# Side-chain swaps in a minibinder against a BFN domain-containing protein

The target was a BFN domain-containing protein from Pseudomonadota.

Target sequence: MADYHSPTVIQPTIPSADMTALERLILGHIFDTEADGDGLYLFAEIGPSDSFELPVRDLRRAIAASADTESTVNAYISERIAALTDDDTHVEIDLSGMSWEFILQDIVRRSPTLDHVTAISAFTCTRMRPDGFGGMAVVITADAIRGKSTNDIVEDFLGDDAHDALYAGTHVLLRVREHAVKEQIAEAIGADPDLTSINPDAVTESDIRSACLDVVACSDLSEEQGAAEFRAAVAAIRAAERRDQAPG

Starting minibinder sequence: MRRRRIVKIVRSGDTIYIVIVIVIRRLDDDDDIFFVREIVIRIDFRNGTVTITVLERDRFMTKKELERYE

The two are predicted to dock like this:
């Protein structure tokens, strides 16, 4: 039987003072931990865990001890346990939506001594299968999370950017401005009296925010991407032409 | 398009996580193990501004893990 593993190490050790009680609890279920001086070495022999079960009492205590610090994990966990009752002694936490790299980024953002953290993973298989080996490197700074795999490196060397890989290279995200939407609401209601009977002032900022999130989540931008790639290709050709016209 | 894509959207307060899982290869003919590219876009609407952070990583996923995104 072939088993596939992703052993992972986090560097450097993370000062204990840089973690909230909740971050420490959750990271200790994602990774194995080893004390190293004033800090904590995080690693995973077979790979980080994205899903685990733990006592609700431990979560509530850690949340209470972490209340004074804004962090991604506080908001995520608090929402997931809000509906639990005293009859619920354990809860399964699923981090497939919120990734542990964001927890580490919050720590880097607050830390007086960490300017980055790296996560290095190997991809291994218990049999010598050609698709079971490789690696992944992630660098986490206060401003960005950057990753590159050996699969990325091979694709780069072969010039194969995977024609459907929307996410290779430079990325652009759709931005919907909430104040612009508010202006459009007033204009739309004024221009079409059959659209709705409500006053524009009855549309709340929360309604607008939720609608913006829904539109972003449901958008199919494949045509816009093709157009942007074409425009970028033309711009690159023009830059190369200007360079050739300037002998140096 | 030759690659299976799964998109999951998770909301947590004033934060949205858009998770895109692209299946690069199926590693076992039993459909138990996949090599995937995971792109997670965190959009944070706190304080009246929008902050976006993008995570891109490759990893192994089991079929059960992949089903959590569907």
């Amino acid at each position: 039987m072939a088993d596939y593993h992703s052993p992972t190490v986090i560097q450097p050790t993370i000062p204990s003072a840089d973690m909230t009680a909740l971050e420490r609890l959750i990271l200790g279920h994602i990774f194995d931990t080893e004390a190293d001086g004033d800090g904590l070495y995080l690693f995973a022999e077979i790979g980080p865990s994205d899903s685990f079960e733990l006592p609700v009492r431990d979560l509530r205590r850690a949340i209470a001890a972490s209340a004074d610090t804004e962090s991604t994990v506080n908001a995520y966990i608090s929402e997931r346990i809000a509906a639990l009752t005293d009859d619920d002694t354990h809860v399964e936490i699923d981090l497939s939506g919120m990734s542990w790299e964001f927890i580490l980024q919050d720590i880097v953002r607050r830390s007086p001594t960490l300017d980055h953290v790296t996560a290095i993973s190997a991809f291994t298989c218990t049999r010598m299968r050609p698709d079971g080996f490789g690696g992944m490197a992630v660098v986490i700074t206060a401003d960005a999370i950057r990753g590159k795999s050996t699969n990325d490196i091979v694709e780069d060397f072969l010039g194969d950017d995977a024609h459907d890989a929307l996410y290779a290279g430079t990325h652009v995200l759709l931005r919907v401005r909430e104040h612009a939407v508010k202006e459009q609401i007033a204009e739309a209601i004024g221009a079409d009296p059959d659209l709705t009977s409500i006053n524009p002032d009855a549309v709340t900022e929360s309604d607008i925010r939720s609608a913006c999130l829904d539109v972003v989540a449901c958008s199919d931008l494949s045509e816009e991407q093709g157009a942007a790639e074409f425009r970028a290709a033309v711009a690159a050709i023009r830059a190369a032409e200007r360079r050739d016209q300037a002998p140096g | 398009m030759r690659r299976r894509r799964i998109v999951k959207i998770v909301r947590s307060g004033d934060t949205i996580y858009i998770v895109i899982v692209i299946v690069i290869r199926r590693l076992d003919d039993d459909d138990d193990i996949f090599f995937v590219r995971e792109i997670v876009i965190r959009i944070d609407f706190r304080n009246g501004t929008v902050t976006i952070t993008v995570l891109e990583r490759d990893r192994f996923m089991t079929k059960k893990e992949l089903e959590r995104y569907e």

All structures and outcomes described here came from computed predictions rather than measurements.

## Ile20Lys

The Ile20Lys mutant was predicted to bind the target less avidly than the starting design, which was retained. Ile20, on the binder's second strand, had no stable target contact, whereas lysine hydrogen-bonded to the backbone of target Ala217. The binder also shifted, making new contacts but losing the packing of its Arg46 against target Glu70, and this rearrangement may have cost more than it returned.

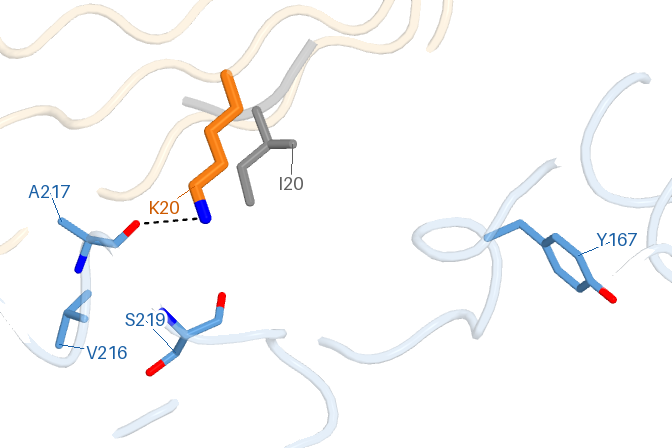
Ile20Lys, with the old side chain in gray, the new one in orange and target Tyr167, Val216, Ala217 and Ser219 in blue. Dashes in these pictures mark polar contacts in a single prediction; only those that persist from model to model count as bonds in the text.

## Asp14Tyr+Ile24Tyr

As a result of Asp14Tyr+Ile24Tyr, predicted affinity was neither gained nor lost, and the swaps were dropped. Binder loop position 14 made no lasting contact with either side chain, and position 24, on the second strand, still only grazed target Asn151. Neither ring appeared to find a surface to cover.

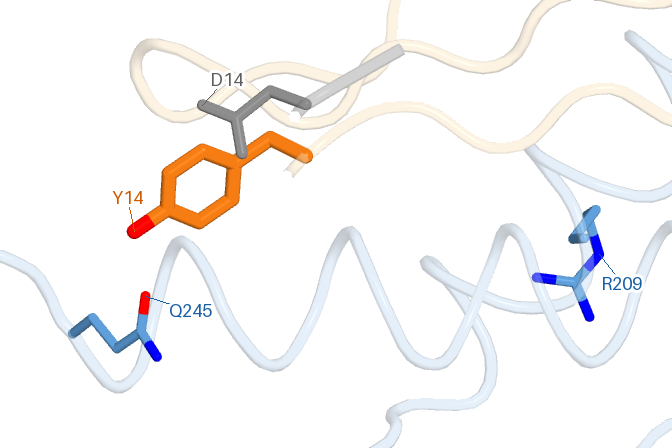
Asp14Tyr, shown with target Arg209 and Gln245.

## Thr53Val+Arg57Lys

Thr53Val+Arg57Lys, within the binder's fourth strand, favored modelled binding and gave the best design so far. Val53 kept threonine's contacts with target Phe102 and Ile145 and added Ala144. Lys57 preserved arginine's salt bridge to target Glu101 and its packing against Met136. Replacing a hydroxyl with a methyl group plausibly suited the nonpolar patch facing position 53, although neither swap was tested alone.

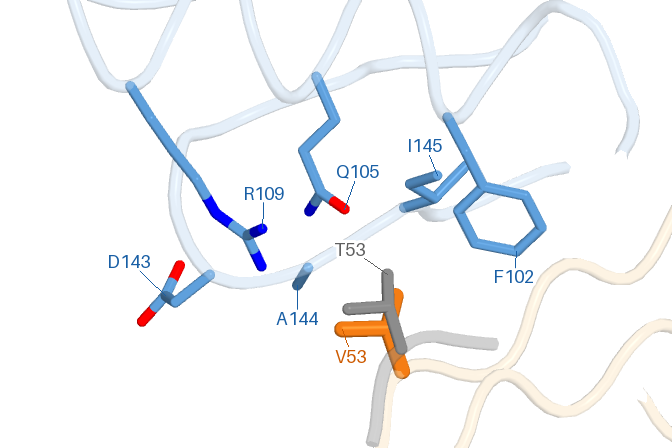
Thr53Val among target Phe102, Gln105, Ala144 and Ile145.

## Glu38Lys

With Glu38Lys, the binder was expected to bind more avidly, and the swap was carried forward. On the third strand, glutamate had only brushed target Ser96 and Ser99, whereas lysine hydrogen-bonded to Ser99 in a shifted pose. The gain may have reflected this bond, a better charge match to an acidic target, or both.

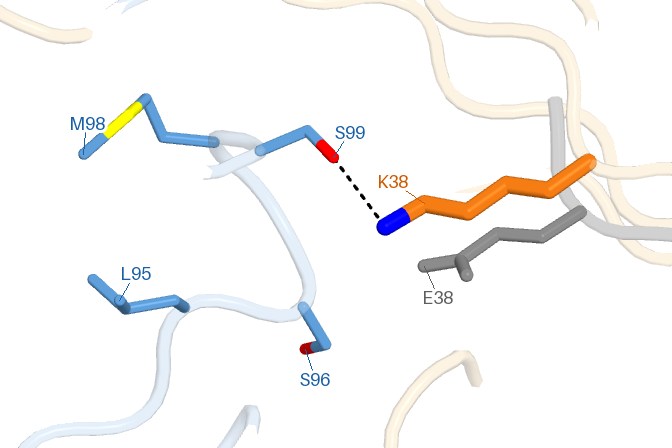
Glu38Lys beside target Leu95, Ser96, Met98 and Ser99.

## Ile33Pro+Phe60His

The Ile33Pro+Phe60His mutant was predicted to bind less avidly than the best design so far and was discarded. Pro33 still lay against target Tyr4. On the fourth strand, His60 gained a hydrogen bond to the backbone of target Asp131 but lost phenylalanine's contacts with His5 and Phe123. Reduced nonpolar packing could have been responsible, as could strain from proline, which lacks a backbone amide hydrogen, in the third strand.

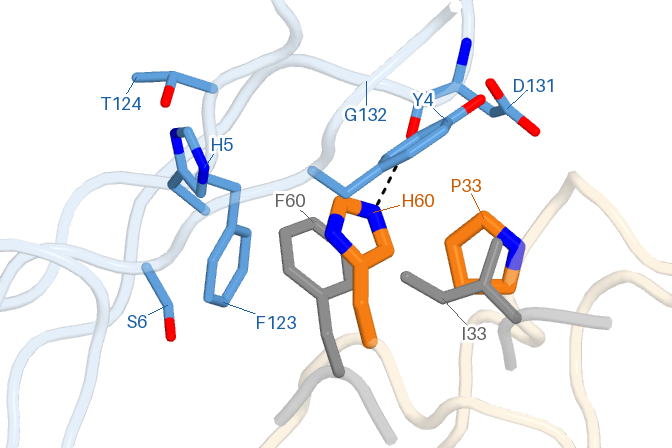
Phe60His and Ile33Pro with target Tyr4, His5, Phe123, Asp131 and Gly132.

## Phe60Leu

Phe60Leu left computed affinity essentially unchanged and was not adopted. Leucine kept the contacts with target Tyr4 and Phe123 while giving up His5 and Gly132, and binder Tyr17 and Ile41 gained packing as the pose moved. An aromatic ring therefore seemed dispensable at position 60 when another hydrophobic side chain took its place.

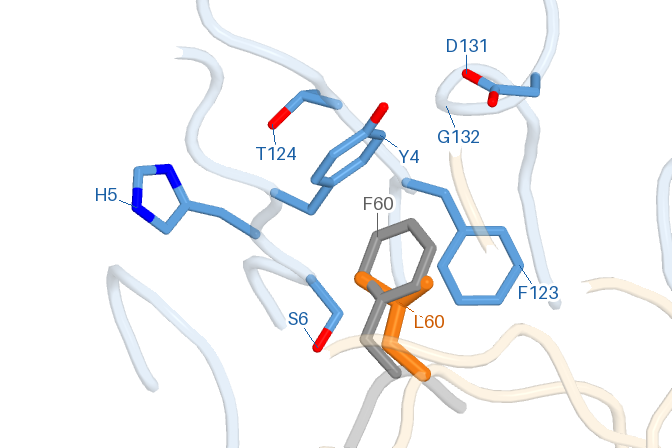
Phe60Leu with target Tyr4, His5, Phe123 and Gly132.

## Tyr17Glu+Thr49Lys

Tyr17Glu+Thr49Lys, in the binder's second strand and a loop respectively, favored predicted binding and became the best design so far. Tyr17 had rested against target Gly97 and Met98. Glu17 instead packed against Met98 and Phe102 and hydrogen-bonded to both the backbone and side chain of Ser99, a role suited to a carboxylate. Binder Arg46 also gained a salt bridge to target Asp106. Position 49 had no persistent contact before or after, but its contribution could not be separated.

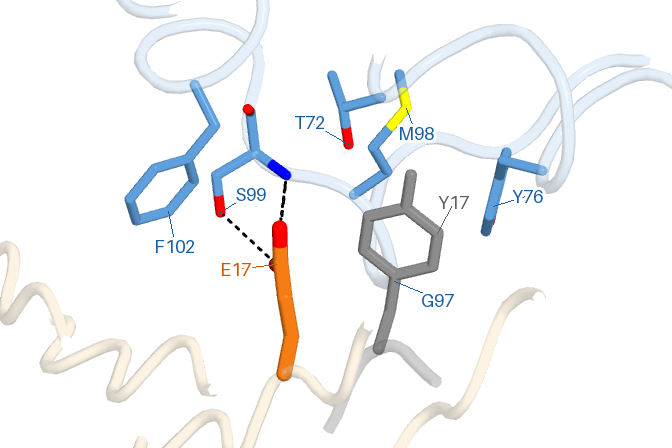
Tyr17Glu beside target Gly97, Met98, Ser99 and Phe102.

## Asp28Tyr+Lys57Ile

With Asp28Tyr+Lys57Ile, the binder was expected to bind less avidly, and neither swap was kept. On the second strand, Tyr28 exchanged a salt bridge with target Arg129 for packing and backbone hydrogen bonds. Ile57 still touched target Met136 but could not pair with Glu101. The lost charge pairs probably outweighed the new contacts, though binder Glu17 also lost a hydrogen bond to target Ser99.

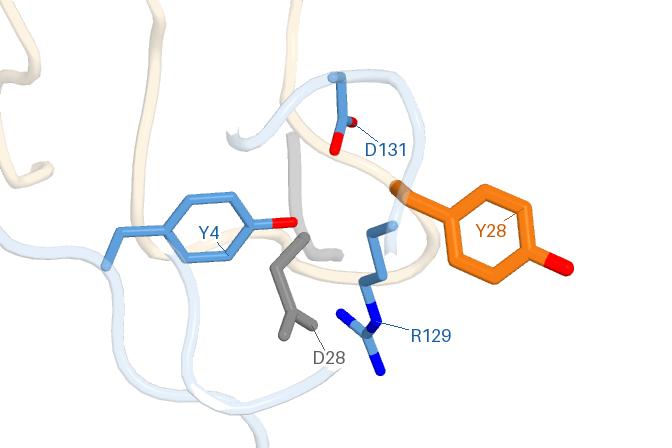
Asp28Tyr with target Tyr4, Arg129 and Asp131, the old binder superimposed on the new pose.

## Arg3Val

The Arg3Val mutant was predicted to bind much as the best design so far did and was set aside. Neither side chain at this loop position near the binder's amino terminus held a contact with the target, which probably explained the indifference.

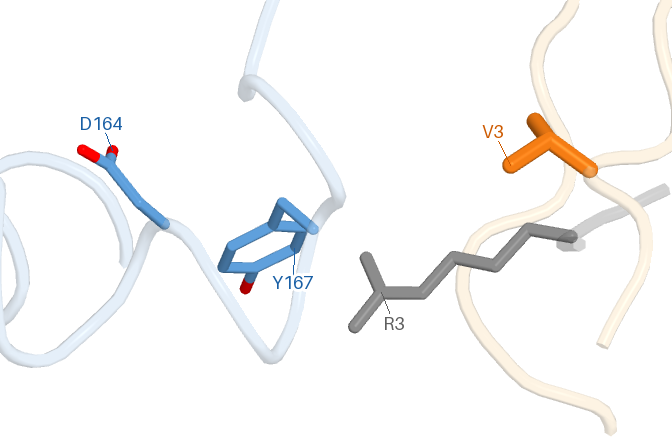
Arg3Val, shown with target Asp164 and Tyr167.

## Glu17Leu+Arg68Leu

As a result of Glu17Leu+Arg68Leu, a great deal of predicted affinity was lost, and the pair was rejected. Leu17 retained target Met98 but lost Phe102 and the hydrogen bonds to Ser99. In the binder's helix, Arg68 had packed against target Ser51 and Asp94 and made a backbone hydrogen bond to Ser96, whereas leucine scarcely reached that surface. Binder Arg46 also lost its bridge to target Asp106, which binder Arg42 took up. Leucine may have been a poor match for the polar partners at either site.

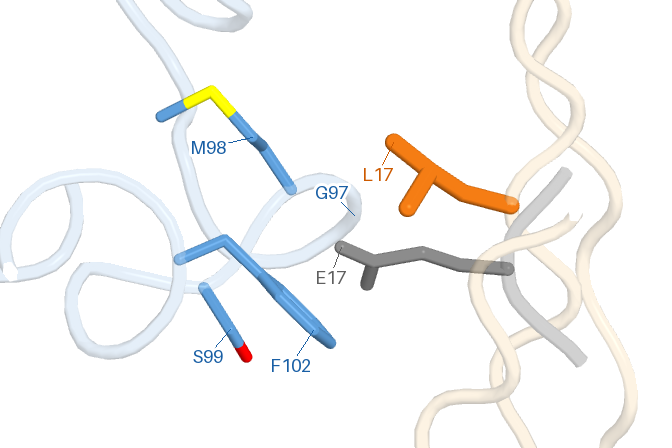
Glu17Leu beside target Gly97, Met98, Ser99 and Phe102.

## Ile39Leu

Ile39Leu, within the binder's third strand, had a neutral influence on modelled binding and was not retained. Neither isomer engaged the target consistently. Packing lost elsewhere, between binder Ser12 and target Ala75 and between binder Leu55 and target Ile145, carried no evident cost.

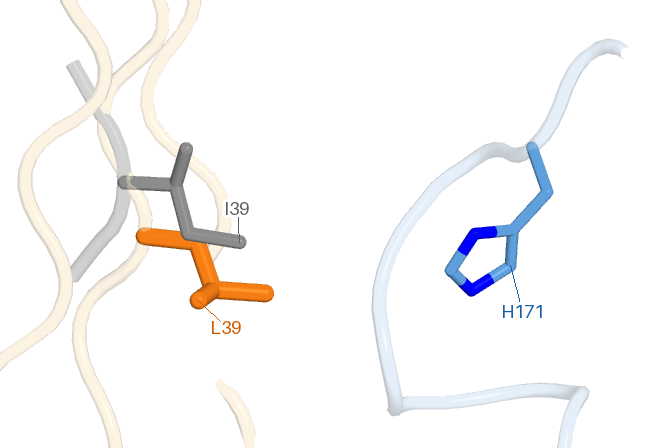
Ile39Leu, shown with target His171.

## Lys38Tyr+Arg46Glu

With Lys38Tyr+Arg46Glu, the binder was expected to bind far less avidly, and the best design so far stood. Tyr38 preserved the hydrogen bond to target Ser99. Binder loop residue Arg46 had formed salt bridges with target Glu70 and Asp106, and glutamate replaced these with a like charge near Glu70. Repulsion was a plausible cause, but the swaps were not separated, and the shifted pose also cost binder Glu17 its packing against target Met98 and its bonds to Ser99.

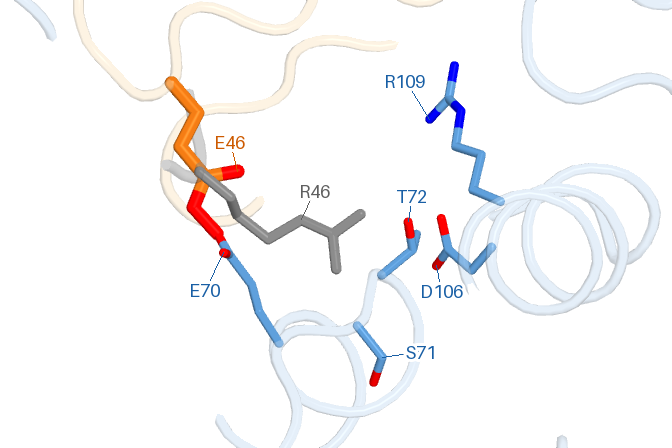
Arg46Glu with target Glu70, Asp106 and Arg109.

## Glu17His+Ile39Gly

The Glu17His+Ile39Gly mutant was predicted to bind about as avidly as the best design so far and was not taken forward. His17 kept the packing against target Met98 and Phe102 without bonding to Ser99, while position 39 still had no steady partner. Binder Lys38 moved its hydrogen bond from target Ser99 to the Met98 backbone, and binder Arg42 gained a bridge to target Asp106. The Ser99 bonds thus appeared replaceable.

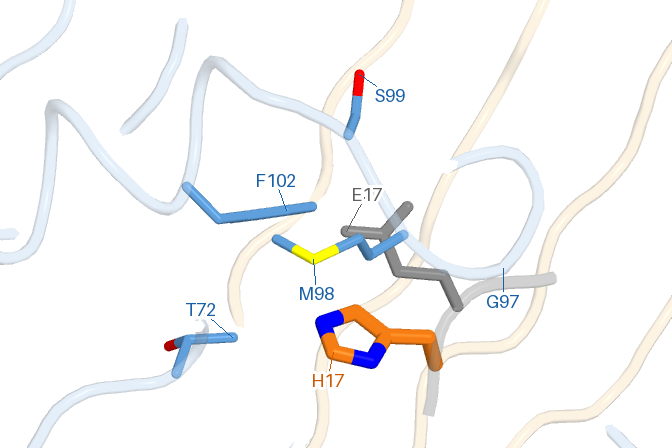
Glu17His beside target Thr72, Met98, Ser99 and Phe102.

## Leu27Ile+Lys38Asp

Following Leu27Ile+Lys38Asp, computed affinity fell, and both swaps were abandoned. On the second strand, Ile27 touched target Tyr4 and Asp131 as leucine had, whereas Asp38 lost the bond to target Ser99 and found no other partner. This agreed with the earlier preference for lysine over an acidic residue at position 38, although an effect of Ile27 could not be excluded.

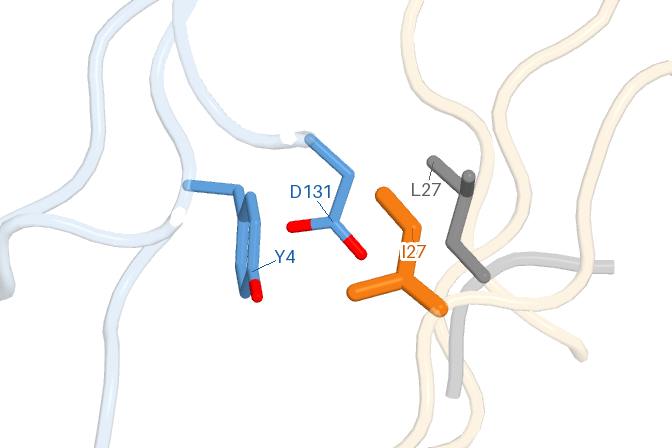
Leu27Ile with target Tyr4 and Asp131.

## Val7Tyr+Ser12Met

Val7Tyr+Ser12Met, within the binder's first strand, disfavored predicted binding and was not kept. Tyr7 lost valine's glancing contact with target Ala217. Met12 stayed against target Tyr76 but traded Ala75 for Met98. Added bulk may have fitted poorly, but the contacts did not clearly explain the loss.

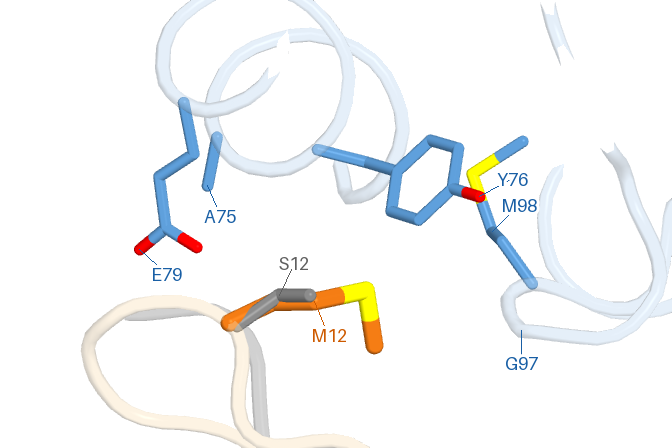
Ser12Met among target Ala75, Tyr76, Glu79 and Met98.

## Tyr17Glu+Glu38Lys+Thr49Lys+Thr53Val+Arg57Lys

The best design overall combined these five swaps. Its interface was modelled with confidence, and it was predicted to bind far better than the starting design.

Final sequence: MRRRRIVKIVRSGDTIEIVIVIVIRRLDDDDDIFFVRKIVIRIDFRNGKVTIVVLEKDRFMTKKELERYE

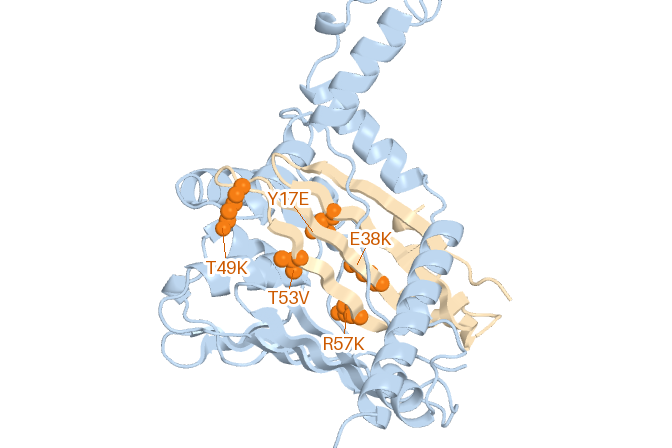
The final complex, with the target in pale blue, the binder in pale orange and side chains that differ from the start as orange spheres.

The predictions favored a binder that covered target Phe102 and Ile145 with nonpolar side chains, supplied here by Val40, Val53 and Leu55. A second patch, around target Tyr4 and Phe123, was met by binder Leu27, Ile33, Phe35 and Phe60, with leucine serving equally at position 60. Beside target Met98 and Ser99, the favored designs had lysine rather than an acidic residue at binder position 38, and glutamate or histidine at position 17, packed against both target Met98 and Phe102.

The predictions also favored complementary charges: binder Arg46 against target Glu70 and Asp106, a basic residue at binder position 57 against target Glu101, and binder Asp28 against target Arg129. Mutants that replaced these residues with uncharged or oppositely charged ones fared worse. So did those with lysine at binder position 20, leucines at 17 and 68, proline at 33 with histidine at 60, or larger residues at 7 and 12. Most of these cautions came from paired swaps and so applied most securely to the combinations tested.